The target is a PqqD family protein from Thermoprotei, and the binder is a 120-residue nanobody.

Target sequence: MLGFEEIKSKKPLKQGIELGVEGENYIVSLDEERTYALSLSAYYVWQMCEGTKNVEELIHQISEELKASPEATLSEEELREPVTLILNQLAEVGLIKFVD

Starting nanobody: DVQLVESGGGLVQAGGSLRLSCAASGFIVIDYDMYWGRQAPGKGREWVSDISPITGDTYYASSVKGRFTISRDNAKNTLYLQMNNLKPEDTALYYCVKKDSYLYIDEFVWGQGTQVTVSS

Modelled complex:
Amino acid sequence: MLGFEEIKSKKPLKQGIELGVEGENYIVSLDEERTYALSLSAYYVWQMCEGTKNVEELIHQISEELKASPEATLSEEELREPVTLILNQLAEVGLIKFVD
Amino acid sequence: DVQLVESGGGLVQAGGSLRLSCAASGFIVIDYDMYWGRQAPGKGREWVSDISPITGDTYYASSVKGRFTISRDNAKNTLYLQMNNLKPEDTALYYCVKKDSYLYIDEFVWGQGTQVTVSS
Repeated sequence: MLGFEEIKSKKPLKQGIELGVEGENYIVSLDEERTYALSLSAYYVWQMCEGTKNVEELIHQISEELKASPEATLSEEELREPVTLILNQLAEVGLIKFVD
Repeated sequence: DVQLVESGGGLVQAGGSLRLSCAASGFIVIDYDMYWGRQAPGKGREWVSDISPITGDTYYASSVKGRFTISRDNAKNTLYLQMNNLKPEDTALYYCVKKDSYLYIDEFVWGQGTQVTVSS
């Protein structure tokens, strides 16, 4: 698992195809044999991985979007660890790749 | 590499029995949540039964409870589904599924499936 400083300048690009929603989970497929149930947090991050922004820029964008919400409690700095963990899990299962 | 190979499907008359097998390779069956699912013609995928890692606790969809039994043979690394008192509505493609859970993501690996057809 890589830390924020190790991935901050890498650009994640989402892989897979959305299949829909089941209960509280977002369903994504890589192929006929592999499907994934993403939490809301994982899905939110995955959707933003368009291959055009690096991780630092994505976290900034998340921070700005959360400021528009009255329930926002995490600063941009505090978002680094959870977003990095989500990106590592997405990469481990192949739902993102880093492009550059 | 993870592989799941189902077998044991076929054509059977209503009231009959079949035993499905899922030979697993690339992982140890007892360490994971293992499932049988099915997909009837024109319907979405349906959970049928699962068996918990290690403890082996079993769970069933209400439509099959009392008729189907999930089990595993750890020495053969194989998952089974014993299907008794089969009904035409049990006709479906049956899948063996491995679940691997992460904090934010669940991964599901599916076999190719084995066809069960129950004639009236």

The site combines a target strand, Arg34 to Leu38, with a helical surface that includes Leu85, Ile86, Gln89, Leu90, Glu92 and Val93. The nanobody's CDR3 loop pairs with the strand through backbone hydrogen bonds and rests side chains against the helix. Numbering is sequential along each chain and follows no antibody scheme. All structures and binding effects here are computed rather than measured.

## Positions 103 and 106

Should we expect L103Y/D106F to boost binding? No, a steep decline is predicted. In the starting binder, Leu103 only grazes the target's Leu85 and Gln89, while Asp106 pairs its backbone with target Ala37. With aromatic rings at both positions, the nanobody has no reliable placement. Added bulk may be the trouble, but neither change can be singled out.

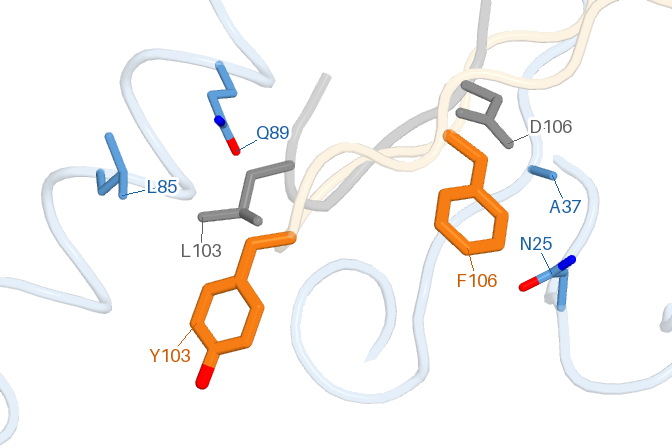
L103Y/D106F near target Ala37, Leu85 and Gln89, with old side chains in gray, new ones in orange and target residues in blue. Dashes in these pictures mark polar contacts in a single prediction; only those that persist from model to model count as bonds in the text.

## Positions 106 and 107

Suppose we introduce D106I/E107W: what happens to binding? It probably weakens greatly. The binder's Glu107 normally lies against target Tyr36 and hydrogen bonds to it, next to the backbone bond made by Asp106. Replacing both acids with bulky hydrophobic residues leaves no convincing complex, perhaps because the strand pairing is disturbed.

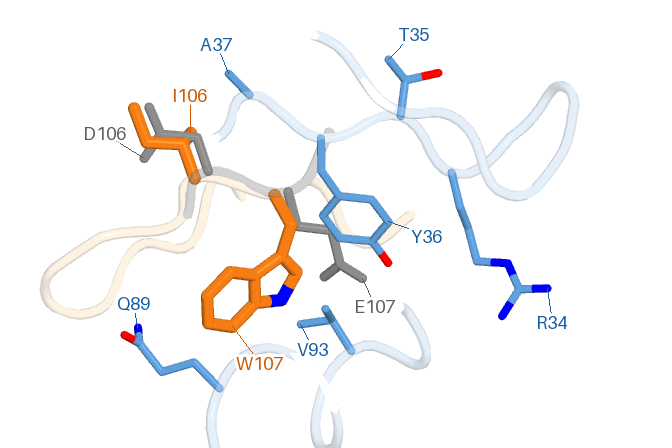
D106I/E107W beside the target strand from Arg34 to Ala37.

## Position 104

Is Y104L a stronger binder than the best design so far, still the starting one? No, it is predicted to be weaker. Leucine keeps the backbone's hydrogen bonds to target Ser39 and Gln89 and still touches Ile86, but loses tyrosine's packing against Ser41 and Leu85. The binder's Tyr102 also loses contact with target Gln89. The larger ring seems to fill this patch more completely.

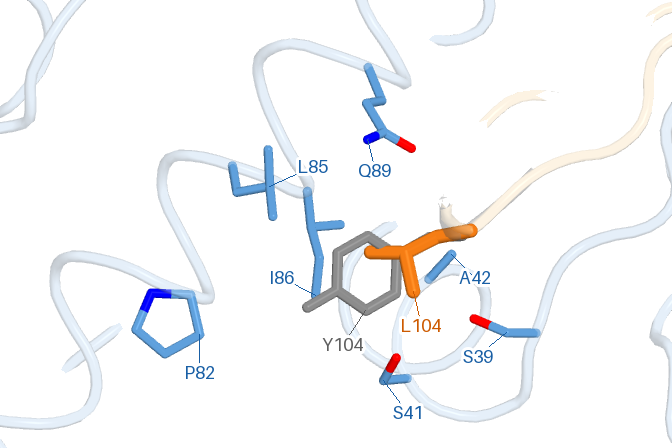
Y104L among target Ser39, Ser41, Leu85, Ile86 and Gln89.

## Positions 102 and 104

Would the nanobody bind better or worse after Y102L/Y104I? Much worse, the prediction says. Its Tyr102 covers target Gln89, Glu92 and Val93, while its Tyr104 covers Ser41, Leu85 and Ile86. Without the two rings, no dependable binding mode emerges. Smaller aliphatic side chains probably cannot span the same stretch of helix.

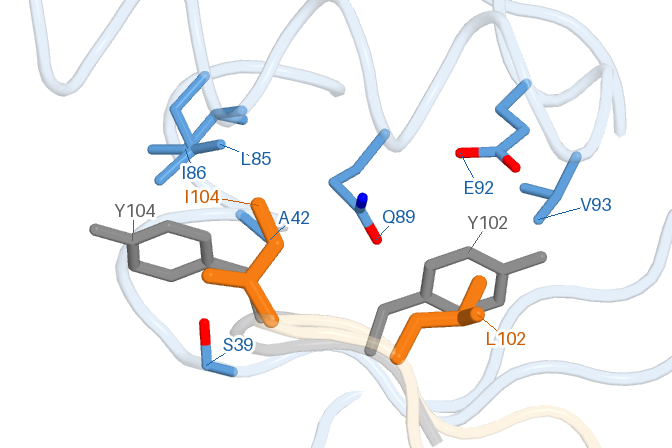
Y102L/Y104I with target Leu85, Ile86, Gln89, Glu92 and Val93.

## Position 108

Is F108R better, worse or the same for binding? It is predicted to be far worse. The binder's Phe108 both packs against target Thr35 and bonds to its backbone. Arginine alone is enough to leave the docking uncertain, which suggests that a flexible, charged chain is a poor substitute for a flat, nonpolar ring here.

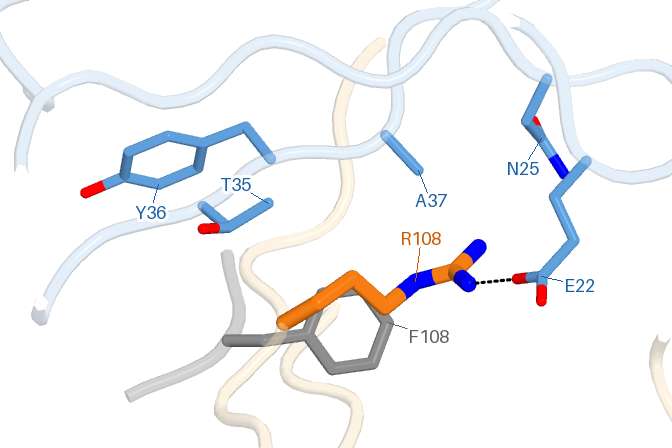
F108R near target Thr35, Tyr36 and Ala37.

## Positions 104 and 108

Is Y104Q/F108H expected to raise or lower affinity? It is expected to lower it sharply. The changes put more polar side chains where the binder meets target Leu85 and Ile86 at one end and Thr35 at the other. The model finds no trustworthy fit, consistent with both spots needing nonpolar surface.

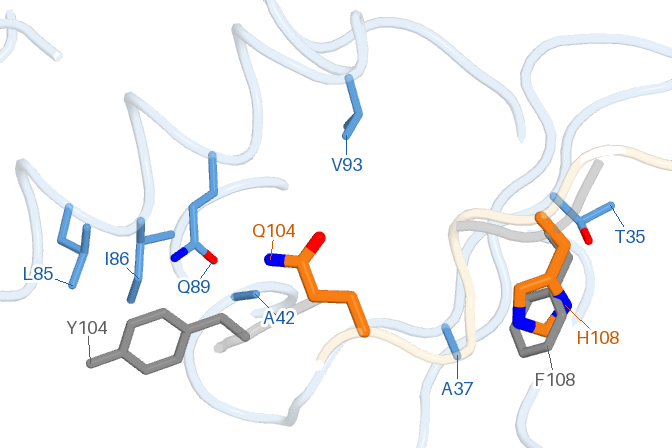
Y104Q/F108H laid onto the earlier design's pose, near target Thr35, Leu85 and Ile86.

## Positions 103 and 104

Should we expect a boost from L103H/Y104A? No, expect a large drop. The binder's Leu103 makes little contact, but alanine at 104 removes the ring lying against target Ser41, Leu85 and Ile86. That loss plausibly explains why the complex becomes ill defined, though histidine may contribute.

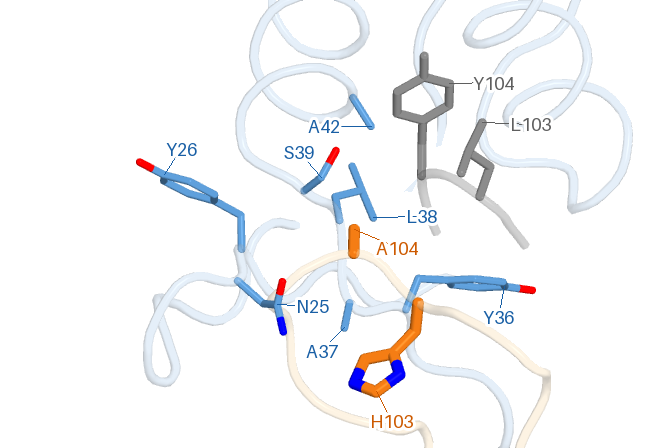
L103H/Y104A laid onto the earlier design's pose, with target Tyr36 to Ser39.

## Positions 53 and 107

What happens to binding if we introduce P53A/E107L? It likely improves. Leu107 gives up glutamate's hydrogen bond to target Tyr36 but packs against both Tyr36 and Arg34. The binder's framework Arg45 gains a hydrogen bond to the backbone of target Glu32, while its Tyr102 loses contact with target Gln89.

Leucine may suit the surface formed by a tyrosine ring and an arginine's hydrocarbon stem. Position 53, in CDR2, has no lasting target contact before or after, though its effect is not tested separately. Both changes carry forward into the new best design so far.

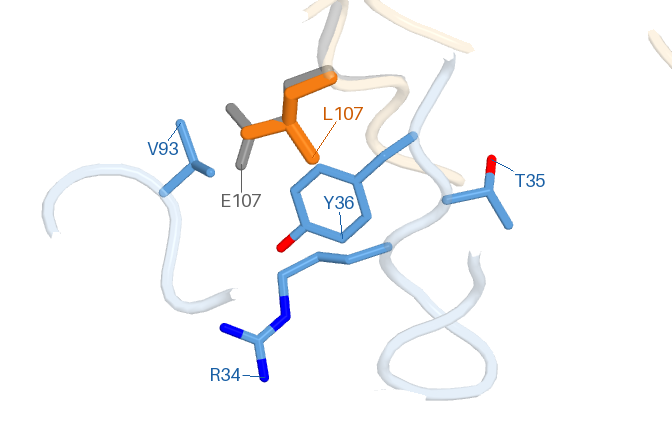
E107L beside target Arg34, Thr35, Tyr36 and Val93.

## Positions 54 and 107

Is I54G/L107P a stronger binder than this updated design? No, it is computed to be much weaker, with no clear bound arrangement. The binder's Ile54 has no persistent target contact, whereas Leu107 sits against target Arg34 and Tyr36. Proline may distort the paired strand, and glycine could loosen CDR2.

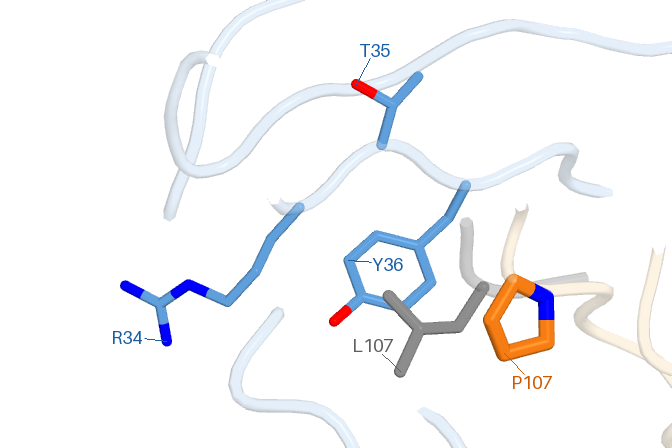
L107P beside target Arg34, Thr35 and Tyr36.

## Position 108 again

Would binding be better or worse after F108Q? Far worse, according to the model, which can no longer place the binder reliably. Glutamine is neutral, so arginine's charge cannot be the whole story at this position. Both variants remove the ring that covers target Thr35.

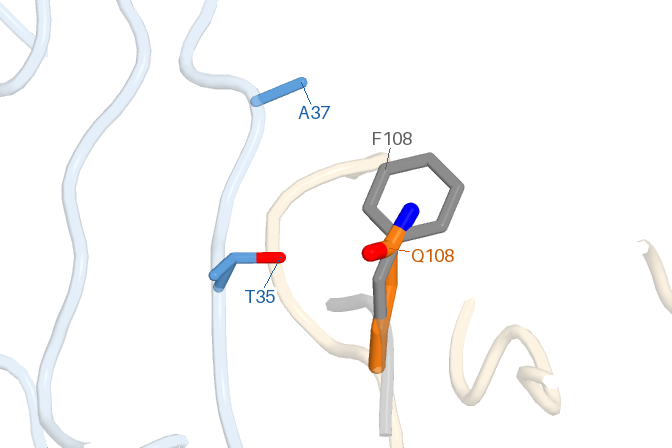
F108Q laid onto the earlier design's pose, near target Thr35 and Ala37.

## Positions 107 and 109

Is L107F/V109N better than, worse than or the same as the best design so far? Predicted binding is much worse, and the pose is uncertain. Phenylalanine may be too large for leucine's place against target Arg34 and Tyr36. The binder's Val109 only brushes target Glu33, but asparagine is less suited to a strand, so either change could matter.

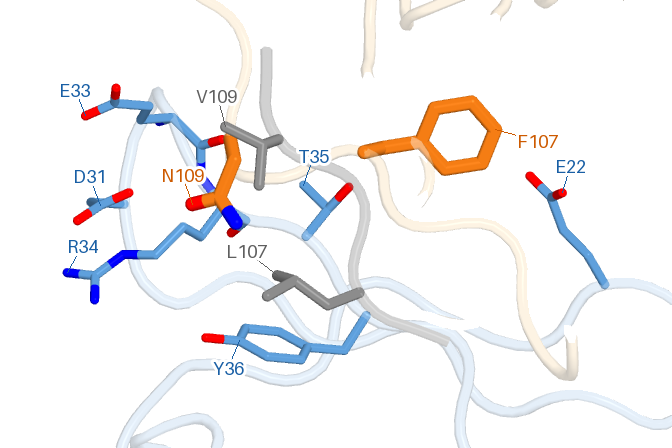
L107F/V109N laid onto the earlier design's pose, along target Glu33 to Tyr36.

## Position 103

Is L103E expected to enhance or reduce affinity? It is expected to enhance it. Like leucine before it, Glu103 merely skims target Leu85 and Gln89, so the contacts do not explain the gain. L103E joins P53A/E107L in the best design so far.

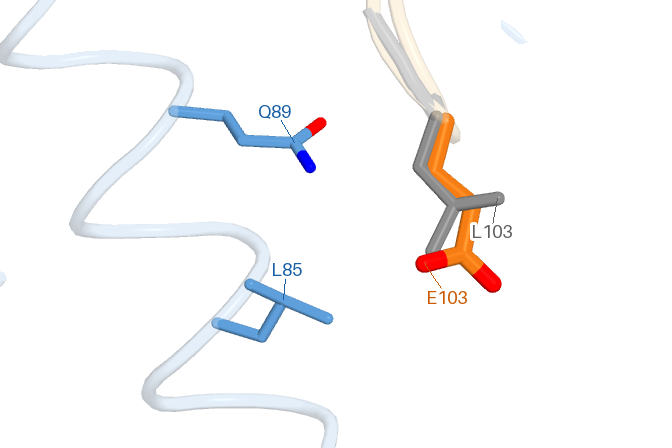
L103E near target Leu85 and Gln89.

## Positions 103 and 108

Should E103S/F108H boost binding? No, a severe decline is likely. The variant gives up the newly adopted glutamate and replaces the phenylalanine on target Thr35 with a smaller, more polar ring. No credible complex results, as with the earlier pair containing F108H, although neither isolates histidine.

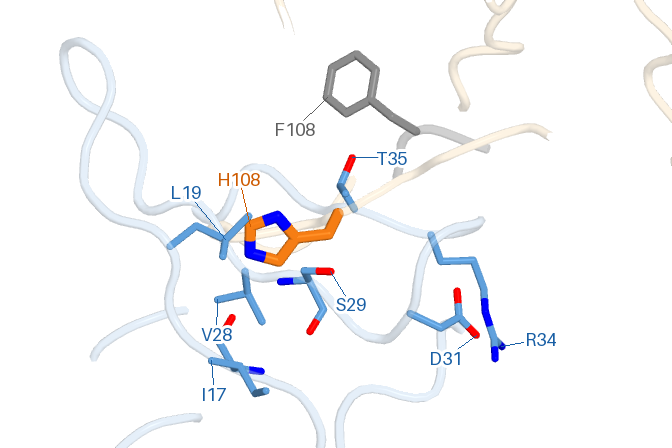
F108H laid onto the earlier design's pose, with target Asp31, Arg34 and Thr35.

## Positions 105 and 108

Suppose the binder carries I105V/F108E: how does binding respond? It probably weakens a great deal. In the best design so far, Ile105 nestles among target Leu38, Gln89, Leu90 and Val93, and Phe108 holds target Thr35. The variant adopts a different pose, in which neither new residue keeps steady contact. Trimming one hydrophobic anchor and charging another may undo the original fit.

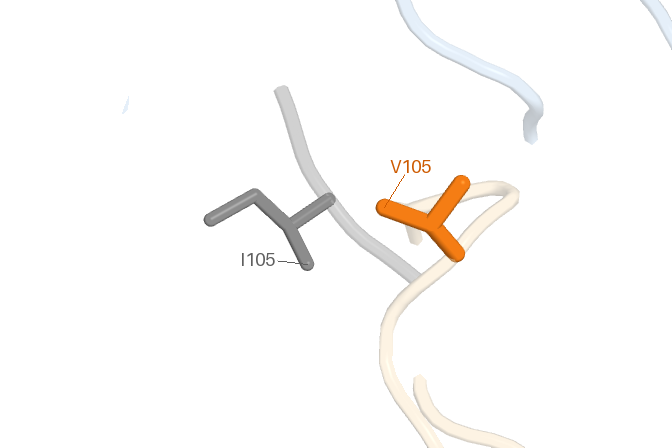
I105V, with the earlier binder laid onto the variant's pose and no target residue near enough to draw.

## Positions 102 and 106

Would the nanobody bind better or worse with Y102I/D106M? Much worse in the prediction, with no settled placement. Isoleucine removes the ring resting on target Glu92 and Val93. Methionine could in principle keep the backbone bond to target Ala37, so its share of the loss is unclear.

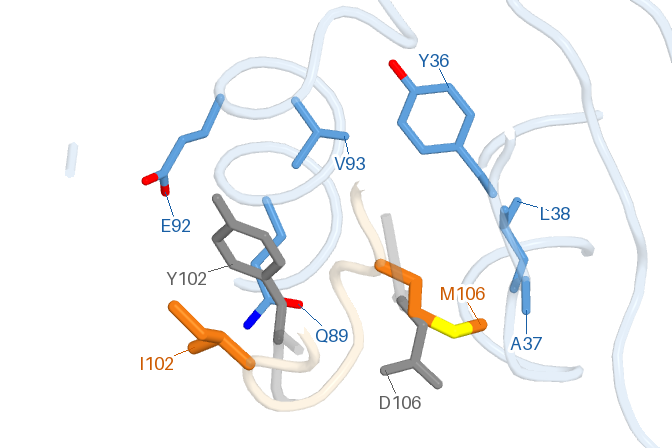
Y102I/D106M laid onto the earlier design's pose, near target Ala37, Glu92 and Val93.

## Positions 106 and 108

Is D106M/F108L expected to increase or decrease affinity? A large decrease is expected. The original residues pair with target Ala37 and Thr35, and the variant cannot be docked with confidence. Hydrophobicity alone may not suffice at 108, but the accompanying methionine leaves that open.

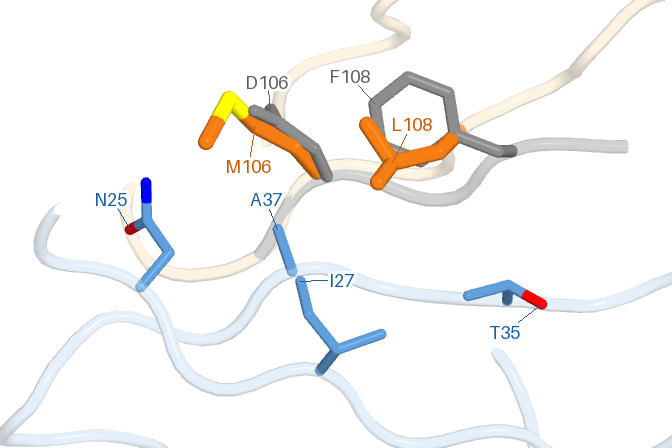
D106M/F108L near target Asn25, Ile27, Thr35 and Ala37.

## What this target wants

The best design overall carries P53A/L103E/E107L and is predicted to bind far better than the start, with a confidently modelled interface.

Final sequence: DVQLVESGGGLVQAGGSLRLSCAASGFIVIDYDMYWGRQAPGKGREWVSDISAITGDTYYASSVKGRFTISRDNAKNTLYLQMNNLKPEDTALYYCVKKDSYEYIDLFVWGQGTQVTVSS

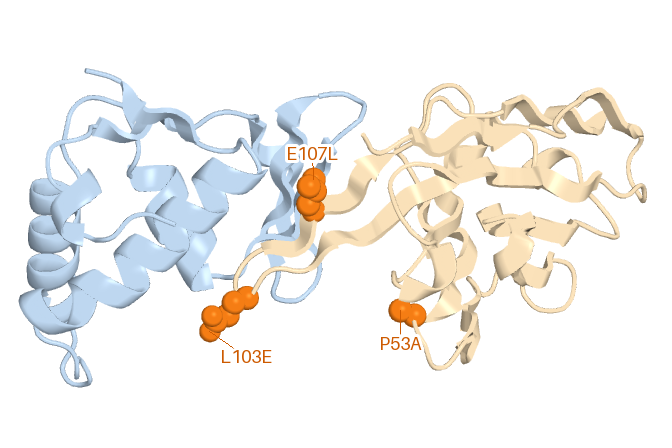
The final complex, with the target in pale blue, the binder in pale orange and the side chains changed by P53A/L103E/E107L as orange spheres.

The predictions favor a binder that runs alongside the target's strand. The backbones of binder Tyr104, Asp106, Phe108 and Trp110 pair with target Ser39, Ala37, Thr35 and Glu33 respectively, and framework Arg45 reaches the backbone of target Glu32.

On that frame, the clearest side-chain preferences are phenylalanine at 108 over target Thr35, tyrosine at 104 against target Ser41, Leu85 and Ile86, and glutamate over leucine at 103, despite its minimal contact. Paired changes give less direct support for leucine at 107 against target Arg34 and Tyr36, for the binder's Tyr102 and Ile105 against the helix, and for keeping Asp106.

The predictions argue against polar or charged replacements at 108 and smaller side chains at 104. More tentatively, they disfavor hydrophobic replacements at 106 and proline or large aromatic rings at 107.